# A Nanobody Against an XRE-Family Transcriptional Regulator, Mutation by Mutation

Target, an XRE-family transcriptional regulator from *Desulfatibacillum*: MSGLEKKIGKRIAELRIENNLTQAQLAEAMGLSVESISRMERGVTFPSVKTLARVAEALGSSLKQFFDFDEDEGQGDGYQLELAKLIAQIKNLDEGEVALLRKILREIEKWKDGR

Starting binder, a nanobody numbered sequentially along the chain shown: EVQLVESGGGLVQPGGSLRLSCAASGRTLSDYSMAWFRQAPGQEREFVAGIWRFEGATLYADSVRGRFTNSRDNSKNTLYLQMNSLRAEDTAVYYCAALDPDKRGLNVNPAAYAYWGQGTLVTVSS

Folding the sequences together gives this model.
């Protein structure tokens, strides 16, 4: 399996989780089998450019974003999953709630720096 | 901004049918991904059916798949939910909702939806 298939598959999984979808739900929306989605996400198959474009559109993204990634993989899969869940939660917040969250994060950073 | 108004709720016997309508104003409905949610007393809102502007793709909750049909009539700027083979557990207030176009595509989480109607009550009882 090439690194590209795995990176594309990982990106699909991250975006799906950001949109609060199971593999079965994405498959239903796409008119594909759950196994097809699972194989794409695990990097076992490389979907056609047309299929990638359809997946990107269904997830509110673009084909460019599937290929617009750095080779920096210093973070583990568990971290990336938690980050995707956090991003999904943040995207549901209004502007005032986001501003409050940023203030909280700044206070945590100050506390960490003063440790 | 889009304004949404649901109608078509009412009392129906088990096995019966209802069609809910969600009329949109202020904006063209086809610019939005839309979903139906429902809320039974004492429960959280749950996803029922979605229709996305992407190719008109549809998604249904497992509990309603095969019984409910979500559709859109762009000429009337209206979303429909055809509910067949209704059961007592389908009793709920039904809401239509629209995603903010600036947010991600498909989503089953009610917190993702920016625009909501006021709801229409469906009661399934003998």
């Amino acid at each position: 399996m090439s690194g590209l298939e795995k990176k594309i598959g990982k990106r699909i999984a991250e975006l799906r989780i950001e949109n609060n979808l199971t593999q079965a739900q994405l498959a239903e929306a796409m008119g594909l089998s759950v196994e097809s989605i699972s194989r794409m996400e695990r990097g076992v198959t490389f979907p056609s450019v047309k299929t990638l474009a359809r997946v990107a559109e269904a997830l509110g993204s673009s084909l460019k974003q599937f290929f617009d990634f750095d080779e920096d993989e210093g973070q583990g899969d568990g971290y990336q999953l938690e980050l995707a869940k956090l991003i999904a939660q943040i995207k549901n917040l209004d502007e005032g709630e986001v501003a409050l969250l940023r203030k909280i994060l700044r206070e945590i950073e100050k506390w960490k720096d003063g440790r | 901004e889009v304004q949404l108004v649901e109608s078509g709720g009412g009392l129906v016997q088990p096995g019966g049918s209802l069609r809910l309508s969600c009329a949109a104003s202020g904006r063209t409905l086809s610019d939005y991904s839309m979903a139906w949610f429902r809320q039974a007393p004492g429960q959280e809102r749950e996803f029922v059916a979605g229709i996305w502007r992407f190719e008109g793709a549809t998604l249904y909750a497992d509990s309603v798949r095969g019984r409910f049909t979500n559709s859109r009539d762009n000429s009337k700027n209206t979303l429909y939910l055809q509910m067949n083979s209704l059961r007592a557990e389908d009793t709920a207030v039904y809401y239509c909702a629209a995603l903010d176009p600036d947010k991600r595509g498909l989503n089953v989480n009610p917190a993702a939806y920016a625009y909501w109607g006021q709801g229409t009550l469906v009661t399934v009882s003998s």

Every structure and every binding outcome below is computed; no measured affinity stands behind any of them.

## 1. G105D

The starting binder is the first incumbent, the design each mutant must beat. This mutant changes G105, in CDR3, to aspartate. With no side chain of its own, G105 only grazes the target's N19, A58, L59 and G60.

G105D, applied to this binder, is predicted to yield a much looser binder of the target, so G105 stays. The model finds no clear placement for D105, and no new contacts can be read. A likely reason is charge: aspartate brings a negative group on a short side chain to neighbors that offer it no opposite charge.

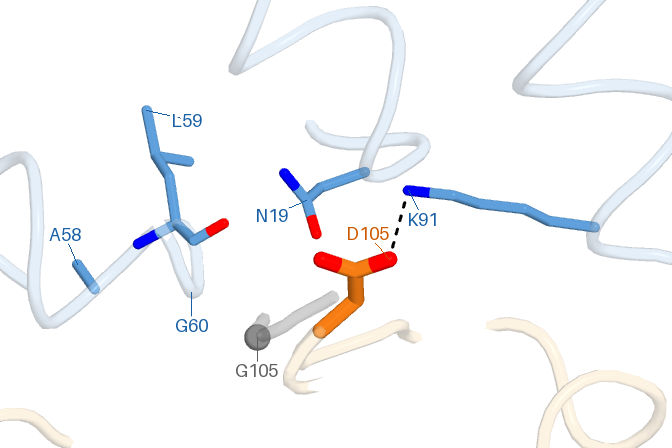
G105D in close-up, with the old side chain gray, the new one orange and the target's N19, A58, L59, G60 and K91 blue. Dashes in these pictures mark polar contacts in a single prediction; the text follows the consensus of the predictions, so the two can differ.

## 2. F54T + A57I + V108R

Two of these mutations fall in CDR2 and one in CDR3. In the incumbent, F54 lies against the target's M30, E57 and A58. A57 makes slight contact with A29, and V108 rests on N20.

With F54T + A57I + V108R, the binder may well bind the target less avidly; the predicted loss is clear but not extreme. The incumbent is unchanged. None of the three new residues is placed with confidence, and the mutant cannot say which one does the harm. Threonine is much smaller than phenylalanine and has no aromatic ring, so weaker packing at position 54 may be part of it.

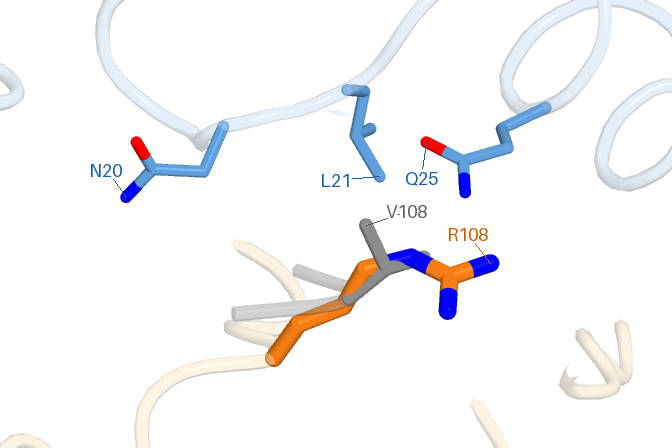
V108R in close-up, near the target's N20, L21 and Q25.

## 3. R104G

R104 sits in CDR3. Despite its long, charged side chain, it makes only marginal contact with the target's G60 in the incumbent. The mutation to glycine removes that side chain entirely.

With R104G, the predicted association of this binder with the target seems to hold at about the same strength. That is no improvement, so R104 is retained. G104 lightly touches the target's N19, L59 and G60. Next to it, the backbone of G105 gains hydrogen bonds to N19 and to the backbone of L59, while the side chain of N107 gains one to the backbone of N19. R104 had few contacts to lose, which may be why its removal costs little, though the added hydrogen bonds bring no visible advantage.

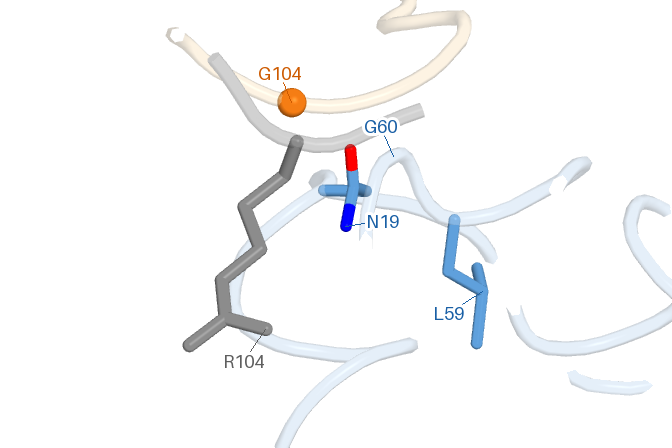
R104G in close-up, the old binder laid onto the new pose, with the target's N19, L59 and G60.

## 4. R104Y + L106P + N107L

This mutant changes three CDR3 residues. R104 again has only its faint contact with the target's G60. L106 does more, packing against L21, A29 and A58 and pairing with A58 backbone to backbone. N107 lies on N19 and N20 and hydrogen-bonds to N20.

R104Y + L106P + N107L is predicted to be a heavy loss for binding, and all three mutations are dropped. The model gives no dependable position for Y104, P106 or L107. The blame cannot be divided among them, but proline offers less greasy surface than leucine and so may fill the space beside L21, A29 and A58 less well.

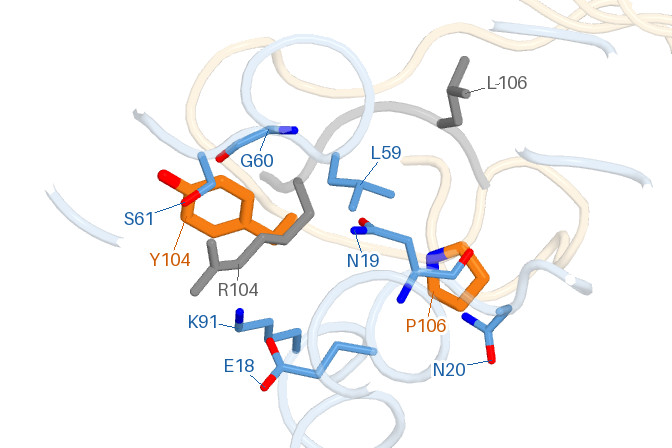
R104Y and L106P in close-up, the variant laid onto the earlier design's pose, with the target's E18, N19, N20, L59, G60, S61 and K91.

## 5. N107M

Here N107 is changed alone. In the incumbent this CDR3 asparagine packs on the target's N19 and N20 and hydrogen-bonds to N20. Methionine is somewhat longer, flexible and greasy.

The predicted verdict on N107M is strongly reduced binding, and N107 remains in place. No reliable contacts are available for M107. Polarity suggests a reason: the methionine side chain cannot replace the amide's hydrogen bond, and it sits poorly with two polar asparagines.

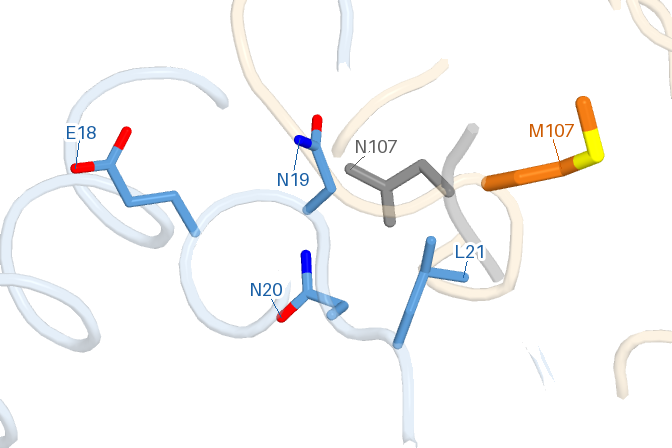
N107M in close-up, the variant laid onto the earlier design's pose, with the target's E18, N19, N20 and L21.

## 6. T58I + K103D + L106K

T58, in CDR2, brushes the target's E28 and A29. In CDR3, the side chain of K103 hydrogen-bonds to the backbone of K91, and L106 packs on L21, A29 and A58 while holding its backbone pairing with A58.

Variant T58I + K103D + L106K behaves, in the model, as a badly compromised binder, and the incumbent stands. The positions of I58, D103 and K106 all remain uncertain. The three effects cannot be separated, but L106K would put a positive charge among greasy target side chains, a plausible source of trouble.

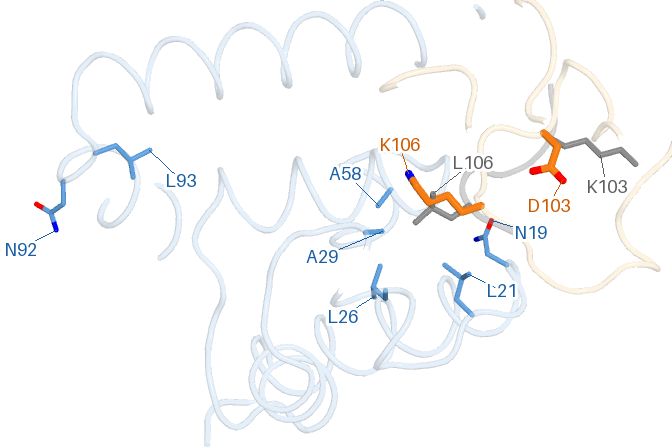
L106K and K103D in close-up, with the target's N19, L21, L26, A29, A58, N92 and L93.

## 7. A57E

A57 is a small CDR2 residue that comes just within reach of the target's A29. The mutation to glutamate makes the side chain longer and gives it a negative charge.

A57E, applied to this binder, is predicted to yield a far looser binder of the target, and alanine is kept. Where E57 would settle is unclear. Because this mutation is tested alone, the predicted loss belongs to it. The likely reason is that a bulky, charged group is poorly suited to a spot beside a small, greasy alanine.

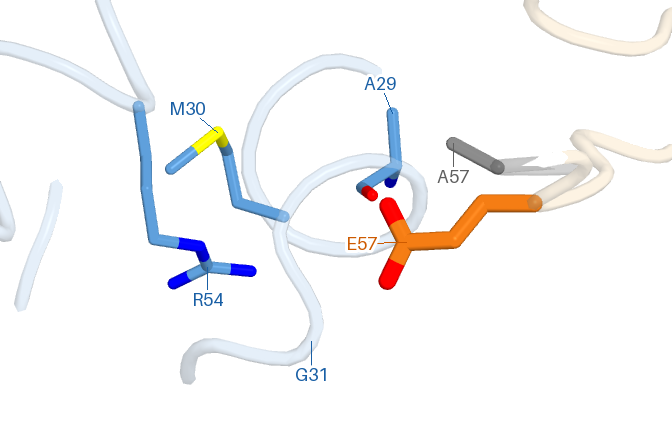
A57E in close-up, the variant laid onto the earlier design's pose, with the target's A29, M30, G31 and R54.

## 8. L106I

L106 is the CDR3 leucine that packs on the target's L21, A29 and A58 and pairs with A58 through the backbone. Isoleucine has the same number of carbons, branched differently.

With L106I, the binder may well bind the target more avidly, so I106 is carried forward in a new incumbent. I106 keeps all the packing and the backbone pairing with A58, and its backbone adds a hydrogen bond to the target's N19. Greasy character and size are preserved, and the extra bond may account for some of the predicted gain.

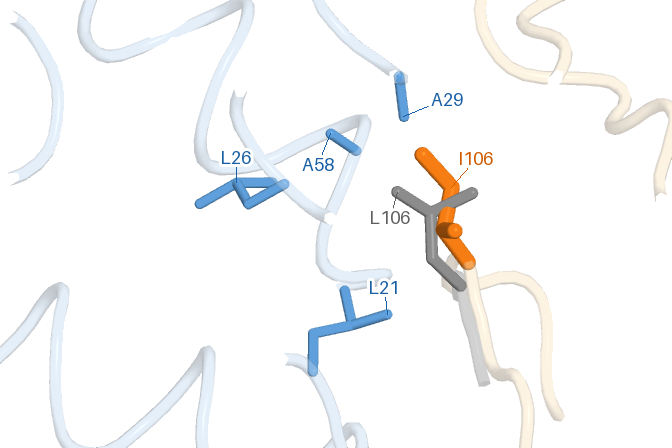
L106I in close-up, with the target's L21, L26, A29 and A58.

## 9. L59F

L59 belongs to CDR2 and packs against the target's Q25 and E28. Phenylalanine is also greasy, but larger and aromatic.

With L59F, the predicted association of this binder with the target seems to deteriorate, by a clear margin, and L59 stays. F59 still packs on E28 but no longer on Q25. The binder's W52 picks up E57 and A58, whereas its F54 gives up M30, R54 and A58. The bulkier ring may disturb its neighbors, and in this sequence the exchange appears unfavorable.

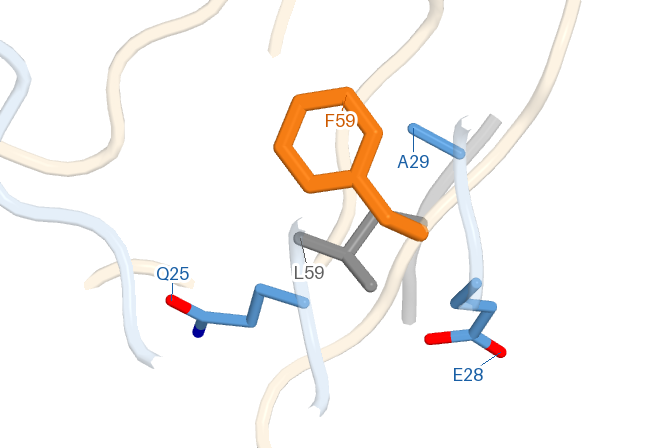
L59F in close-up, with the target's Q25, E28 and A29.

## 10. E55Y

E55, in CDR2, forms a salt bridge with the target's R54. The mutation to tyrosine replaces a negative charge with an uncharged aromatic ring.

E55Y is predicted to be a severe loss for binding, and the incumbent keeps E55. Y55 has no trustworthy placement, but the charge argument is simple: tyrosine is neutral here and cannot restore the salt bridge with R54.

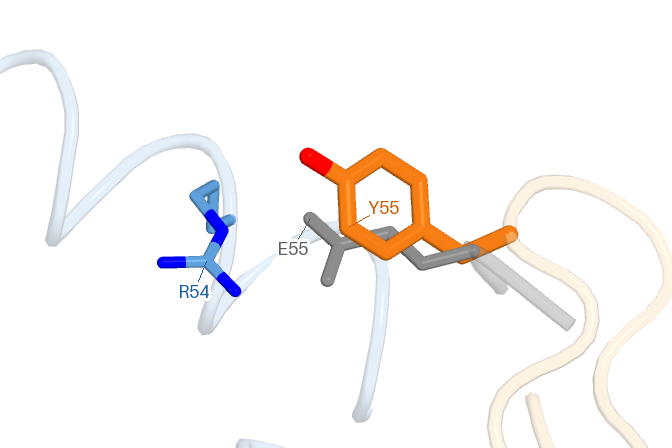
E55Y in close-up, with the target's R54.

## 11. L59Q

Position 59 is tested again, this time with a polar residue. The incumbent's L59 packs on the target's Q25 and E28. Glutamine is similar in size but ends in an amide.

The predicted verdict on L59Q is sharply reduced binding, and leucine remains. The model leaves the contacts of Q59 unresolved. Since size barely changes, polarity is the likelier cause: a side chain that prefers water gains less from being packed against the target.

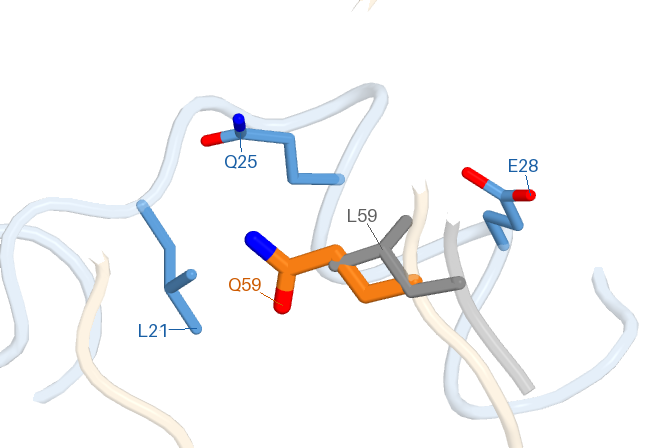
L59Q in close-up, with the target's L21, Q25 and E28.

## 12. F54K

In the current incumbent, the CDR2 residue F54 packs on the target's M30, R54, E57 and A58. Lysine exchanges its flat ring for a flexible chain with a positive charge.

Variant F54K behaves, in the model, as a severely compromised binder, and F54 is kept. No firm position emerges for K54. The loss of a broad aromatic surface is the simplest explanation, and it also fits the weaker result predicted when F54T was among the mutations.

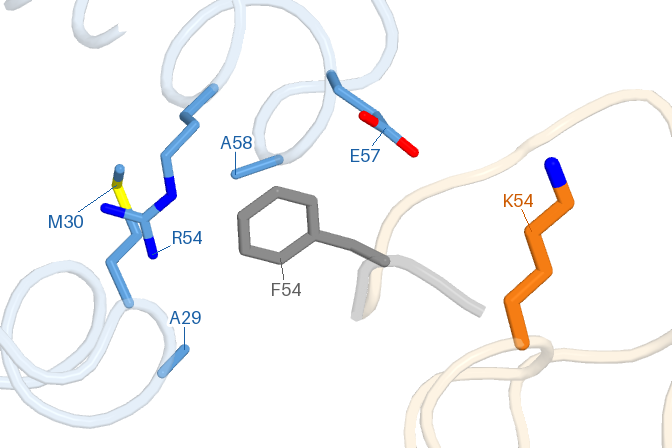
F54K in close-up, the variant laid onto the earlier design's pose, with the target's A29, M30, R54, E57 and A58.

## 13. N109Q

N109, in CDR3, packs on the target's N20. Glutamine carries the same amide on a side chain one carbon longer.

N109Q, applied to this binder, is predicted to yield a tighter binder of the target. Q109 therefore joins I106 in the new incumbent. It packs on N20 just as asparagine did, so the listed contacts do not explain the gain. The extra length, with polarity unchanged, may help in a way they do not capture.

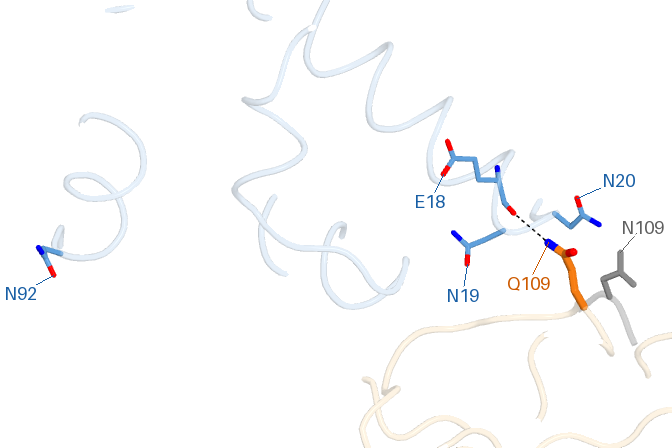
N109Q in close-up, with the target's E18, N19, N20 and N92.

## 14. A57P + L59P + R104K

In this incumbent A57 packs on the target's A29, L59 on Q25 and E28, and R104 forms a salt bridge with E57. The mutant puts prolines at both CDR2 positions and a lysine in CDR3.

With A57P + L59P + R104K, the binder may well bind the target far less avidly, and none of the mutations is kept. P57, P59 and K104 all lack a confident placement. The three cannot be told apart. Lysine at least preserves the positive charge, so the smaller greasy surface of proline at position 59 is one plausible contributor.

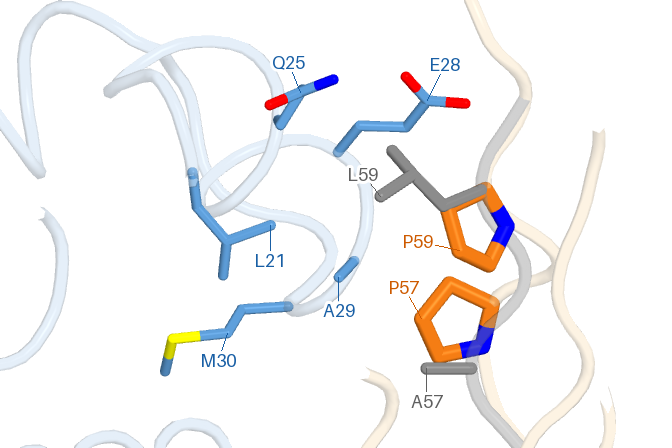
L59P and A57P in close-up, the variant laid onto the earlier design's pose, with the target's L21, Q25, E28, A29 and M30.

## 15. F54K + G105F + V108L

F54 packs on the target's M30, R54, E57 and A58. G105 skims E57, A58 and G60, and V108 packs on L21. This mutant places lysine at 54, a large aromatic ring at 105 and a slightly bigger greasy residue at 108.

With F54K + G105F + V108L, the predicted association of this binder with the target seems to deteriorate badly, and the incumbent is unchanged. The new side chains cannot be located reliably. F54K was already very damaging alone in the previous incumbent, so losing the aromatic ring may explain much of this result; the other two mutations remain unjudged.

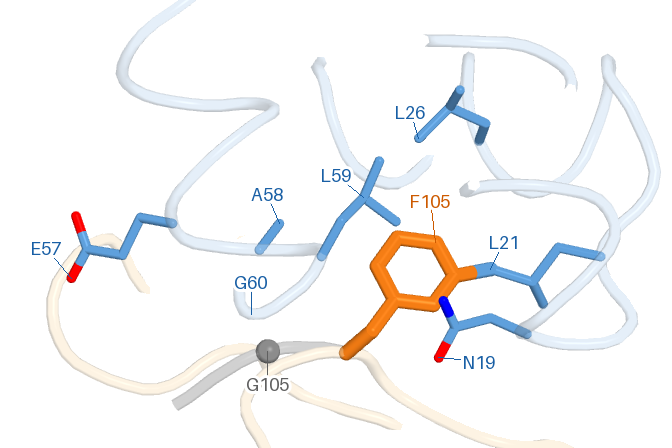
G105F in close-up, with the target's N19, L21, L26, E57, A58, L59 and G60.

## 16. F54Y + L59I + I106V

All three mutations are conservative. F54 packs on the target's M30, R54, E57 and A58, L59 on Q25 and E28, and I106 on L21, A29 and A58, with its backbone pairing to A58. Tyrosine adds a hydroxyl, isoleucine rearranges leucine's carbons, and valine is one carbon shorter than isoleucine.

F54Y + L59I + I106V is predicted to be a large loss for binding, and all three original residues stay. With no settled pose for Y54, I59 or V106, the contacts do not explain so steep a drop. Valine's smaller size may leave the packing at 106 less complete, but no single mutation can be held responsible.

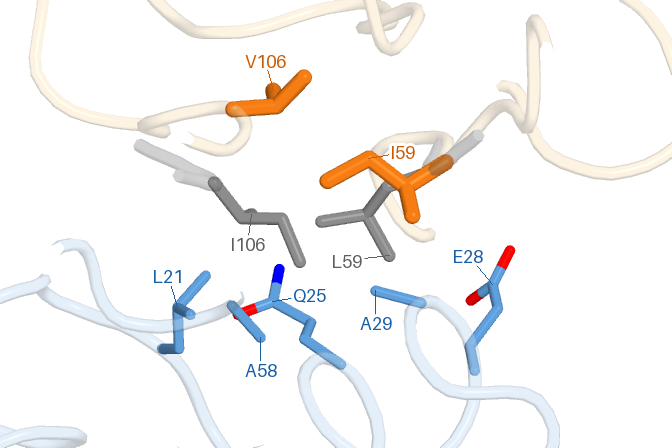
L59I and I106V in close-up, the variant laid onto the earlier design's pose, with the target's L21, Q25, E28, A29 and A58.

## 17. L59F + G105E + I106L

L59 packs on the target's Q25 and E28, G105 barely meets E57, A58 and G60, and I106 packs on L21, A29 and A58 with its backbone pairing to A58. The mutant brings phenylalanine back to 59, puts glutamate at 105 and returns 106 to the original leucine.

The predicted verdict on L59F + G105E + I106L is improved binding, and all three enter the incumbent. F59 packs on Q25, E105 on L59, and L106 keeps every contact of I106. W52 gains M30, E57 and A58, while F54 loses M30, R54 and A58. L59F alone looked unfavorable earlier, so the gain seems to depend on the combination. One possible contributor is glutamate's length, which lets it pack on L59 where a shorter aspartate might not.

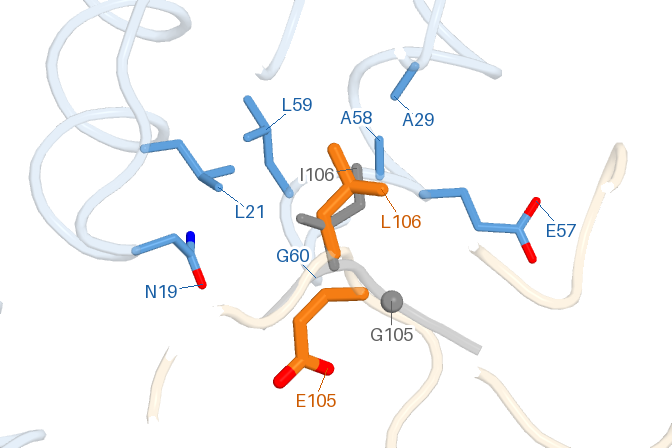
I106L and G105E in close-up, the old binder laid onto the new pose, with the target's N19, L21, A29, E57, A58, L59 and G60.

## The final design

This last incumbent is the overall best. It differs from the starting binder by L59F, G105E and N109Q, and is predicted to bind far better, with moderate confidence in its modelled interface.

Final binder: EVQLVESGGGLVQPGGSLRLSCAASGRTLSDYSMAWFRQAPGQEREFVAGIWRFEGATFYADSVRGRFTNSRDNSKNTLYLQMNSLRAEDTAVYYCAALDPDKRELNVQPAAYAYWGQGTLVTVSS

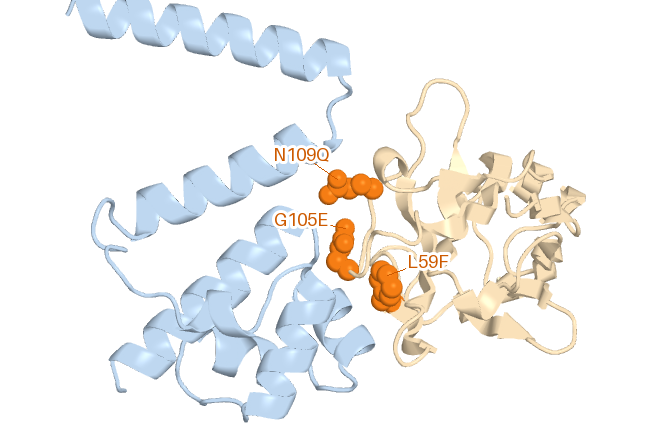
The whole final complex, target pale blue and binder pale orange, with the side chains that differ from the start as orange spheres.

## What this target wants from a binder

The predictions favor a greasy CDR3 residue at 106, facing the target's L21, A29 and A58. Leucine and isoleucine both serve, and which is better appears to depend on the surrounding sequence. Proline, lysine and valine appeared only in losing combinations, so the case against each is suggestive.

In CDR2, they favor a negative charge at 55 to meet the target's R54, and a small alanine at 57, where glutamate alone was very costly. Position 59 calls for a greasy side chain: glutamine failed alone, while phenylalanine looked worse alone but belongs to the best combination. An aromatic residue at 54 is the safer choice, since lysine was harmful by itself, even though the final pose relies more on W52 for that packing.

Elsewhere in CDR3, asparagine is favored at 107 over methionine, although its contacts are no longer prominent in the final pose. Glutamine is favored at 109. Position 105 is sensitive to context: aspartate alone was poor, yet glutamate worked alongside two other mutations. R104 could be lost at little cost in the starting binder, but later forms a salt bridge with the target's E57, which is a reason to keep it.

Above all, the predictions advise against putting charge or polarity where the binder packs through greasy surface, and against assuming that a mutation judged in one background will behave the same in another.